Designing a minibinder for a bacterial ABM domain-containing protein

The site on this bacterial ABM domain-containing protein mixes methionines, phenylalanines and other oily side chains with charged and polar groups, spread over helices and strands. A binder has to cover the oily surface without stranding polar groups away from water.

Target sequence: MAYEIPIYRFRKDVSHEAARRMMETLNDFLRTAPGFKERRTYHDVKQDVWIDVVEWNSMAEAIRGMEDFAKAPAFTEFLALVDPDFNLMHHGELVQTFTGPPAV

Starting minibinder, 75 residues: QSAYDRFFDFLVKNRGKLKDIVRYLAGNDDDDDDFDLDDYDVINAIIRQIADYFSEESGFDEDTVAFLLKYVLSQ

Predicted complex (target, then binder):
């Protein structure tokens, strides 16, 4: 399992509606990407930072998905909205999962 | 294949050299591969220098090139 972890901020003039539509556009691209499994999106409201954790079946599929995304119209839309000086990408493989007790 | 797609493919093909350039500009010439400054501001400044060069050579705007560089170098 491979994980893609983009960390980004939108430009200051980006409305909440534009950000929400961009999230759906990203989901639409991922929905048919080979090897895509799950996207979890987190928002640090205080610092206005977005964090995605995208699970892929393999690192090779994650890399192919990244390259395909860079050539898709959705990427051009994303570039227009994202702060060009506050974005970064990490990739990782799962090392461990530690689960808390089930809720009753 | 569009000019944008060819430029992106060029960056991917040269990812290793671009990583070496960033490492050199950051002043990290010891063997621990970690940048001495764990500060995104330093890395962003270096990426902007490289993006300015490639923006003038490619015709794509500097913000686009800076983002593509970070995107490619994250691999």
């Amino acid at each position: 399992m491979a994980y893609e972890i983009p960390i980004y901020r939108f430009r200051k003039d980006v409305s909440h509606e534009a950000a929400r539509r961009m999230m759906e556009t990203l989901n639409d691209f991922l929905r048919t990407a080979p090897g895509f499994k799950e996207r979890r999106t987190y928002h640090d409201v205080k610092q206005d930072v977005w964090i995605d954790v995208v699970e892929w079946n393999s690192m090779a599929e994650a890399i192919r998905g990244m390259e395909d995304f860079a050539k898709a119209p959705a990427f051009t839309e994303f570039l227009a909205l994202v702060d060009p000086d506050f974005n970064l990408m990490h990739h990782g493989e799962l090392v461990q999962t530690f689960t808390g007790p089930p809720a009753v | 294949q569009s000019a944008y797609d060819r430029f992106f493919d060029f960056l991917v093909k040269n990812r290793g050299k671009l990583k070496d350039i960033v490492r050199y500009l950051a002043g990290n010439d010891d063997d621990d591969d970690d940048f001495d400054l764990d500060d995104y501001d330093v890395i962003n400044a270096i990426i902007r220098q490289i993006a300015d060069y490639f923006s003038e050579e490619s015709g794509f705007d500097e913000d686009t090139v800076a983002f593509l560089l970070k995107y490619v170098l994250s691999q």

Nothing here is measured in a laboratory; the structures and all effects on binding are computed predictions.

At the start, binder helix 1 lies against target E67, A70 and K71, helix 2 reaches target D85 and L88, and helix 3 covers the nonpolar patch around target F75. Each variant carries one or more binder substitutions and is compared with the reference, the best design so far.

1. Does the Y4W variant hold on to the target more tightly? Seemingly not; its predicted grip loosens. In helix 1, Y4 hydrogen-bonds to the backbone of target A70 and rests against target F75. With tryptophan, the binder has no reliable placement. The larger ring, lacking a hydroxyl, probably cannot reproduce that bond.

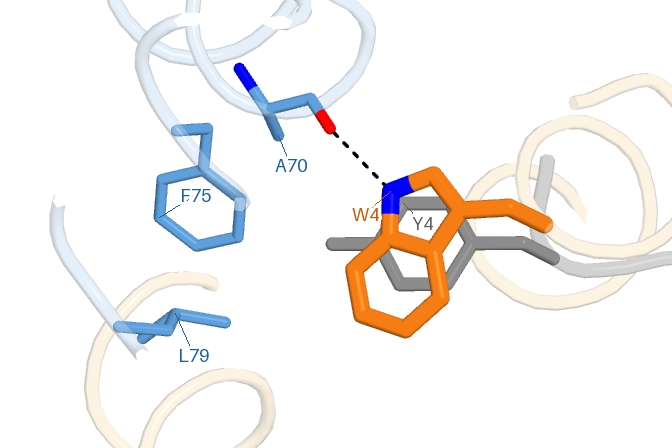
Y4W near target A70, F75 and L79, with the old side chain gray, the new one orange and target residues blue. Only one of the repeated predictions is pictured each time, with dashes for its possible hydrogen bonds; only those that persist from model to model count as bonds in the text.

2. Might the F54L variant be expected to bind more poorly? No; predicted binding is similar, and the reference stays. Neither side chain at this helix 2 position keeps a steady contact with the target, which may explain the tolerance. Elsewhere, binder Y4 loses its contact with target F75 at no evident cost.

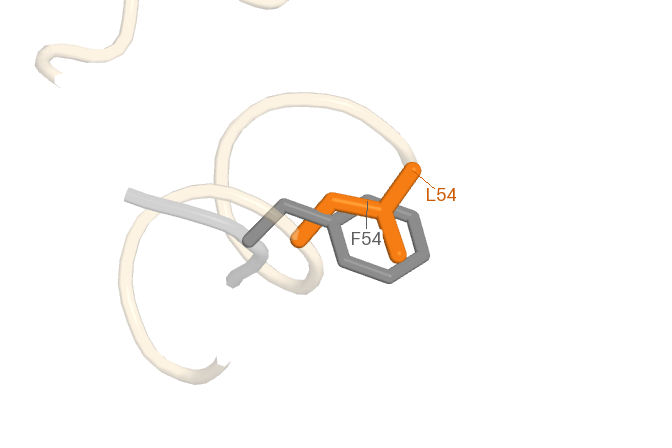
F54L, with no target residue close enough to draw.

3. What does L68Y do to the interaction? It is predicted to loosen it. L68, in helix 3, sits against target F75, and the tyrosine variant cannot be placed with confidence. A longer, polar-tipped ring may fit this oily spot poorly.

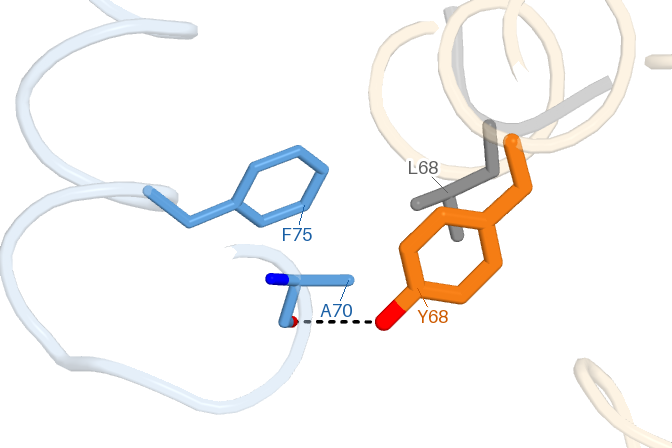
L68Y beside target A70 and F75.

4. Is binding worse or better with R48Q? Worse, by prediction. R48, in helix 2, forms a salt bridge with target D85 that neutral glutamine cannot keep, and the binding geometry becomes uncertain. Losing the charge pair plausibly matters in this starting design.

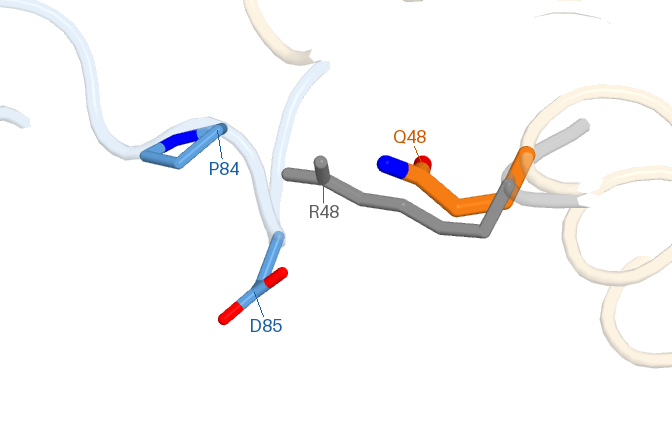
R48Q beside target P84 and D85.

5. Does V12K improve recognition of the target? No, predicted recognition worsens. V12, in helix 1, only grazes target E67. Lysine could in principle pair with that glutamate, yet no convincing complex emerges. Its length and charge may be awkward so near target K71.

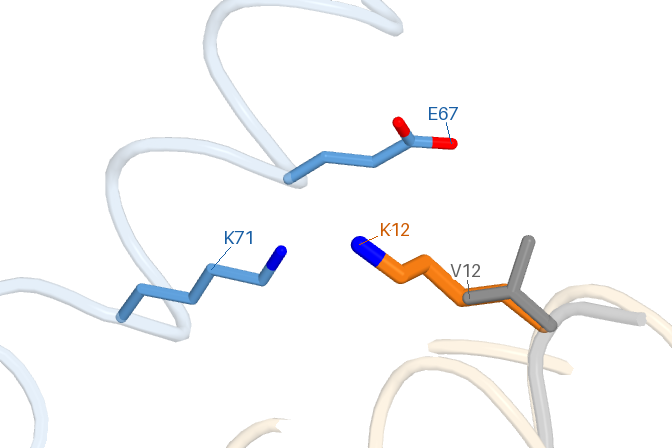
V12K laid onto the earlier design's pose, with target E67 and K71.

6. Is the F8I+R48H variant a stronger binder? Yes, it is predicted to be stronger, and it becomes the reference. In helix 1, I8 keeps the contacts of F8 with target A70 and K71 but leaves target E67, where binder V12 now settles. In helix 2, H48 gives up the salt bridge and finds no lasting partner, so that bridge appears dispensable here. Binder T64 gains target L79, and binder F67 trades target V82 for M89. Binder Y4 loses target F75, and binder Y71 loses its bond to the backbone of target M66. The smaller isoleucine may let the helices reseat, but neither substitution can be credited alone.

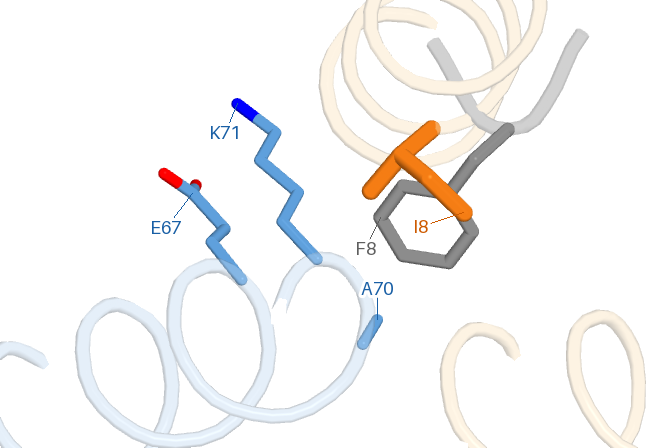
F8I beside target E67, A70 and K71.

7. Does the Y71V+V72L variant grip the target more tightly? Seemingly not; its modelled hold weakens. In helix 3, Y71 now hydrogen-bonds to target E4 and lies against that residue and target M66, F69, F75, M89 and H91. Binder V72 also touches target M66. The variant has no dependable bound position. Valine probably cannot span the surface that tyrosine covers, although V72L may contribute.

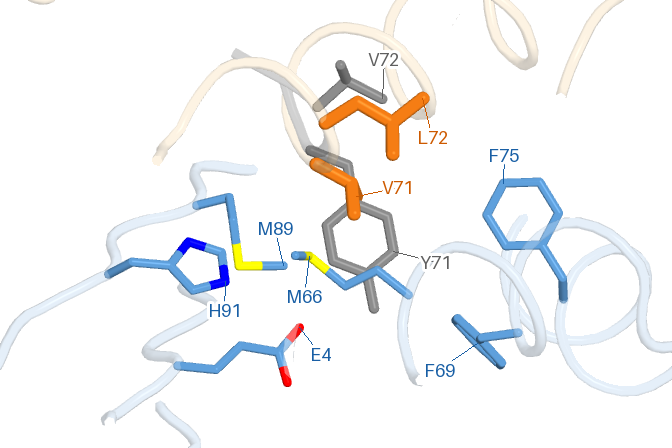
Y71V+V72L among target E4, M66, F69, F75, M89 and H91.

8. Might L68S be expected to weaken binding? Yes, far poorer binding is expected. Small, polar serine replaces the leucine that meets target F75, and the arrangement of the complex is left in doubt. Together with L68Y, this suggests a need for a medium-sized nonpolar side chain.

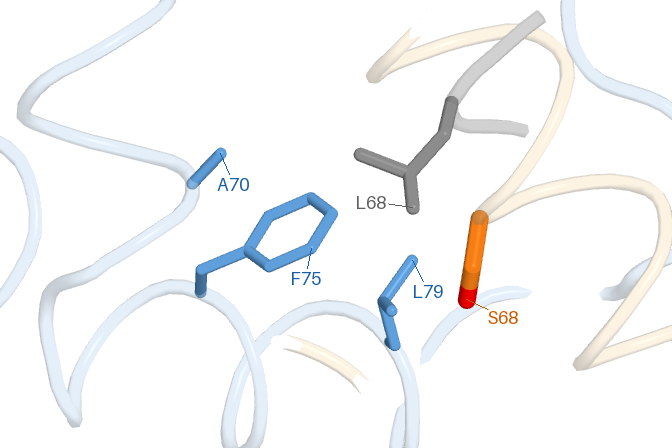
L68S near target A70, F75 and L79.

9. What does V12A+Y40W do to the interaction? It loosens it greatly in the prediction, leaving no trustworthy placement. Binder V12 leans on target E67, while Y40, in helix 2, has no stable contact in this reference. Trimming valine may remove useful packing, but the bulky tryptophan could also be responsible.

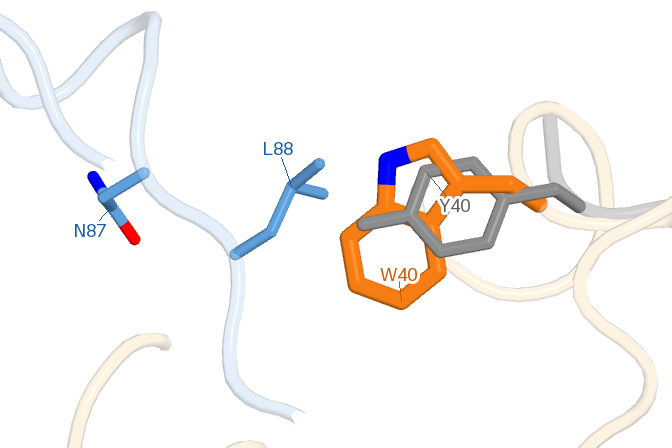
Y40W laid onto the earlier design's pose, with target N87 and L88.

10. Is binding worse or better with V12T? Far worse, as computed, with no well-defined complex. Threonine has nearly the shape of valine but swaps a methyl for a hydroxyl. The contact with target E67 therefore seems to depend on nonpolar character, perhaps against the glutamate's carbon stem.

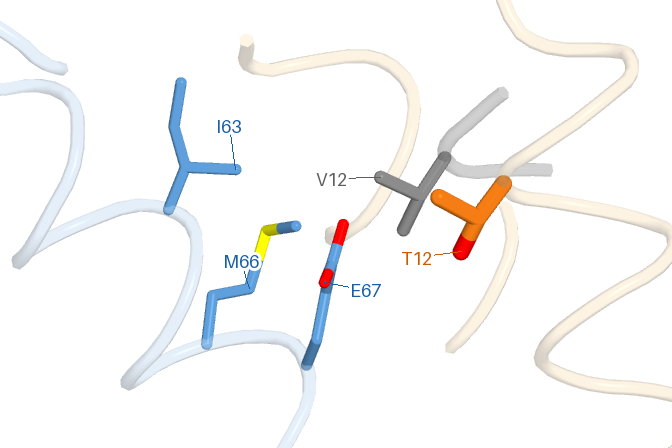
V12T near target I63, M66 and E67.

11. Does V12N confer better recognition? No, predicted recognition falls sharply. An amide replaces the valine against target E67, and the binder's position becomes unclear. Shielding a polar group from water without a good partner is costly, which could explain both this result and V12T.

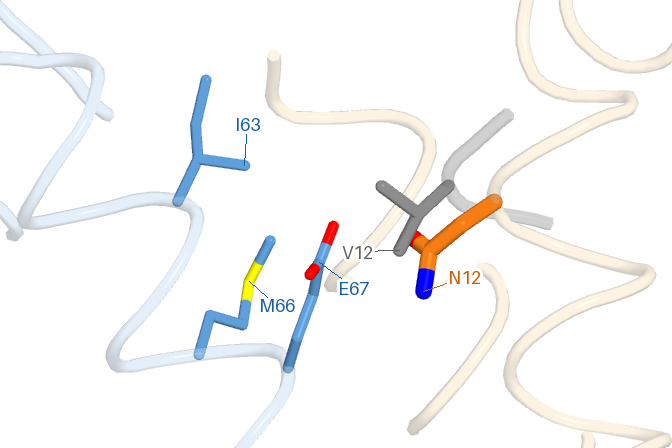
V12N near target I63, M66 and E67.

12. Is the I8F+R15Y variant a stronger binder? No, it is predicted to be far weaker and cannot be reliably positioned. In helix 1, I8 contacts target A70 and K71, while R15 just brushes target I63. Restoring phenylalanine may undo the earlier reseating, but its effect cannot be separated from that of R15Y.

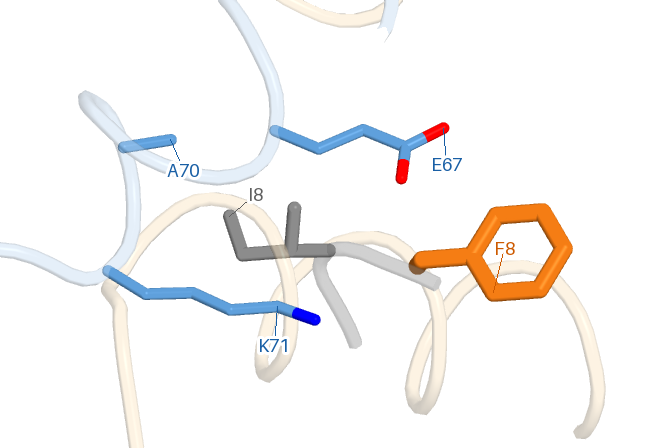
I8F laid onto the earlier design's pose, with target E67, A70 and K71.

13. Does the S74R variant hold on more firmly? Seemingly not; its predicted grip is much looser. S74, late in helix 3, nestles against target M89 and hydrogen-bonds to target H91. Arginine yields no credible bound arrangement, perhaps because it is too long to sit so close to the target's strand.

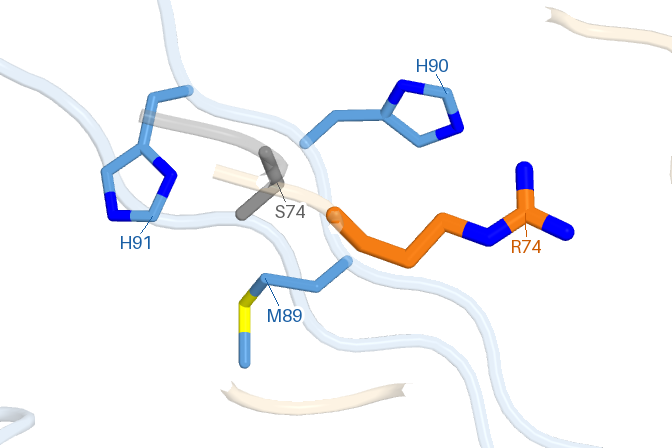
S74R beside target M89, H90 and H91.

14. Might Y4W+Y71V be expected to bind more poorly? Yes, much poorer binding is expected, with the placement unresolved. The binder gives up the hydroxyl that bonds to target A70 and the tyrosine that spans target E4, M66 and their neighbours. Y4W alone is unfavorable in the starting design, so the loss cannot be assigned to Y71V only.

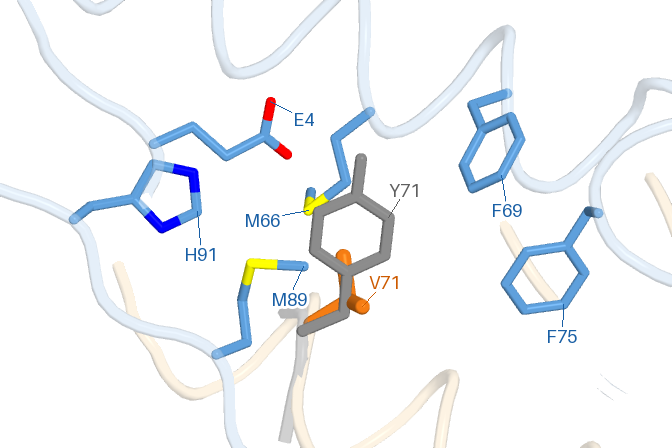
Y71V among target E4, M66, F69, F75, M89 and H91.

15. What does S74N do to the interaction? It weakens it in the model. Asparagine can form hydrogen bonds, yet no dependable complex shows it taking over serine's contacts with target M89 and H91. As with arginine, size may be the obstacle.

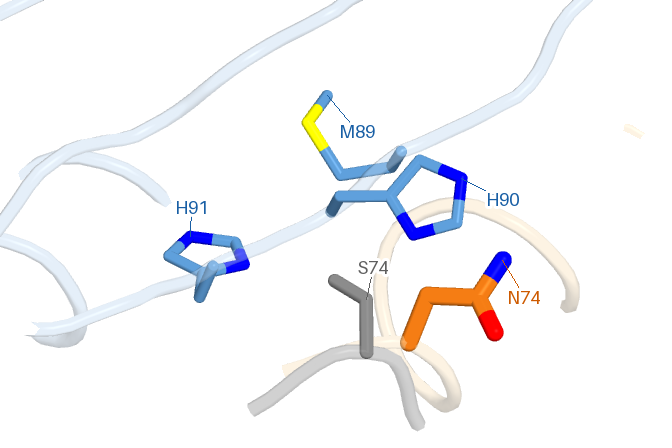
S74N beside target M89, H90 and H91.

16. Is binding worse or better with F67Y? Far better, by prediction, and this variant becomes the reference. In helix 3, Y67 meets the same target residues as phenylalanine: F75, F78, L79, N87 and M89. Binder S74 also gains a contact with target H90. The hydroxyl may suit the polar edge of this oily patch, but no new hydrogen bond appears, and the contacts do not explain so large a gain.

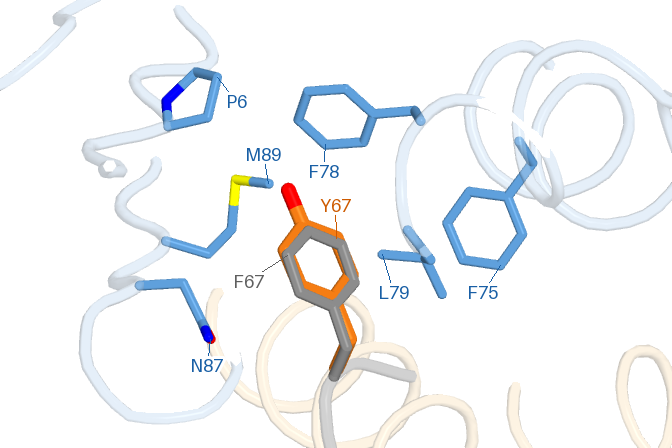
F67Y among target P6, F75, F78, L79, N87 and M89.

17. Does Y4F improve recognition? No, computed recognition worsens. Removing the hydroxyl removes the hydrogen bond to the backbone of target A70, and the remaining ring only skims that residue. Together with Y4W, this points to the hydroxyl as the useful feature.

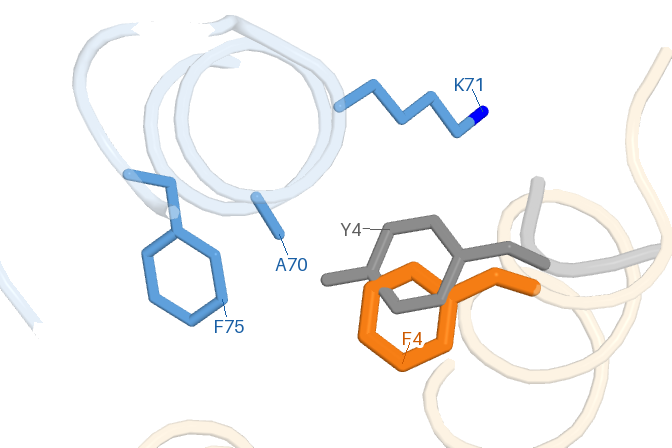
Y4F near target A70, K71 and F75.

18. Is the Q75L variant a stronger binder? Yes, stronger binding is predicted, and the substitution is kept. At the binder's tail, just past helix 3, leucine touches target I63 and H91, as glutamine does. With the partners unchanged, the likely benefit is a better chemical match between a nonpolar side chain and the target's isoleucine.

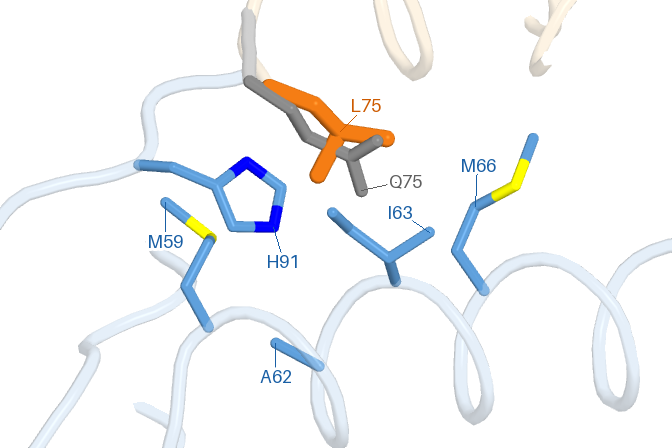
Q75L near target M59, A62, I63, M66 and H91.

The best design overall carries F8I+R48H+F67Y+Q75L. It is predicted to bind far better than the start, and its interface is modelled with confidence.

Final sequence: QSAYDRFIDFLVKNRGKLKDIVRYLAGNDDDDDDFDLDDYDVINAIIHQIADYFSEESGFDEDTVAYLLKYVLSL

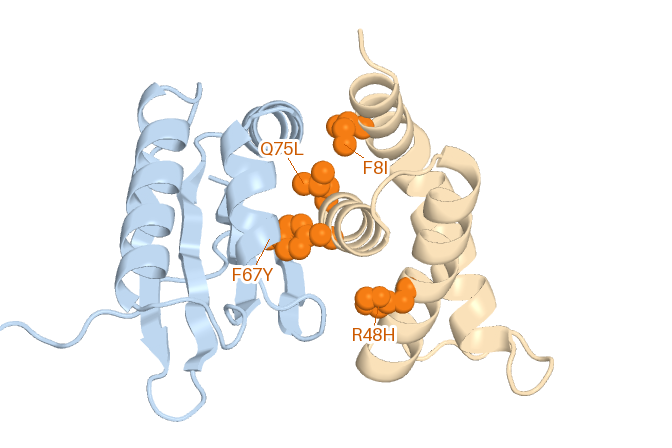
The final complex, with the target pale blue, the binder pale orange and side chains that differ from the start as orange spheres.

The predictions favor a binder whose helix 3 covers the target's oily patch with aromatic and aliphatic side chains. Binder Y67 lies on target F75, F78 and L79, and binder Y71 covers target M66, F69 and M89 while bonding to target E4. Leucine is preferred at binder positions 68 and 75, against target F75 and I63 respectively. Polar contacts line the target's strand, where binder K70 bonds to target N87 and the small binder S74 to target H91.

On helix 1, the predictions favor tyrosine at position 4 for its bond to the target backbone, and valine at 12 against target M66 and E67. Binder I8, favored in combination with H48, sits on target A70 and K71, while binder D9 pairs with that lysine. The changes to avoid are polar or charged residues at binder position 12, loss of the hydroxyl at 4, a small polar group or bulky ring at 68, larger side chains at 74 and, probably, loss of the ring at 71.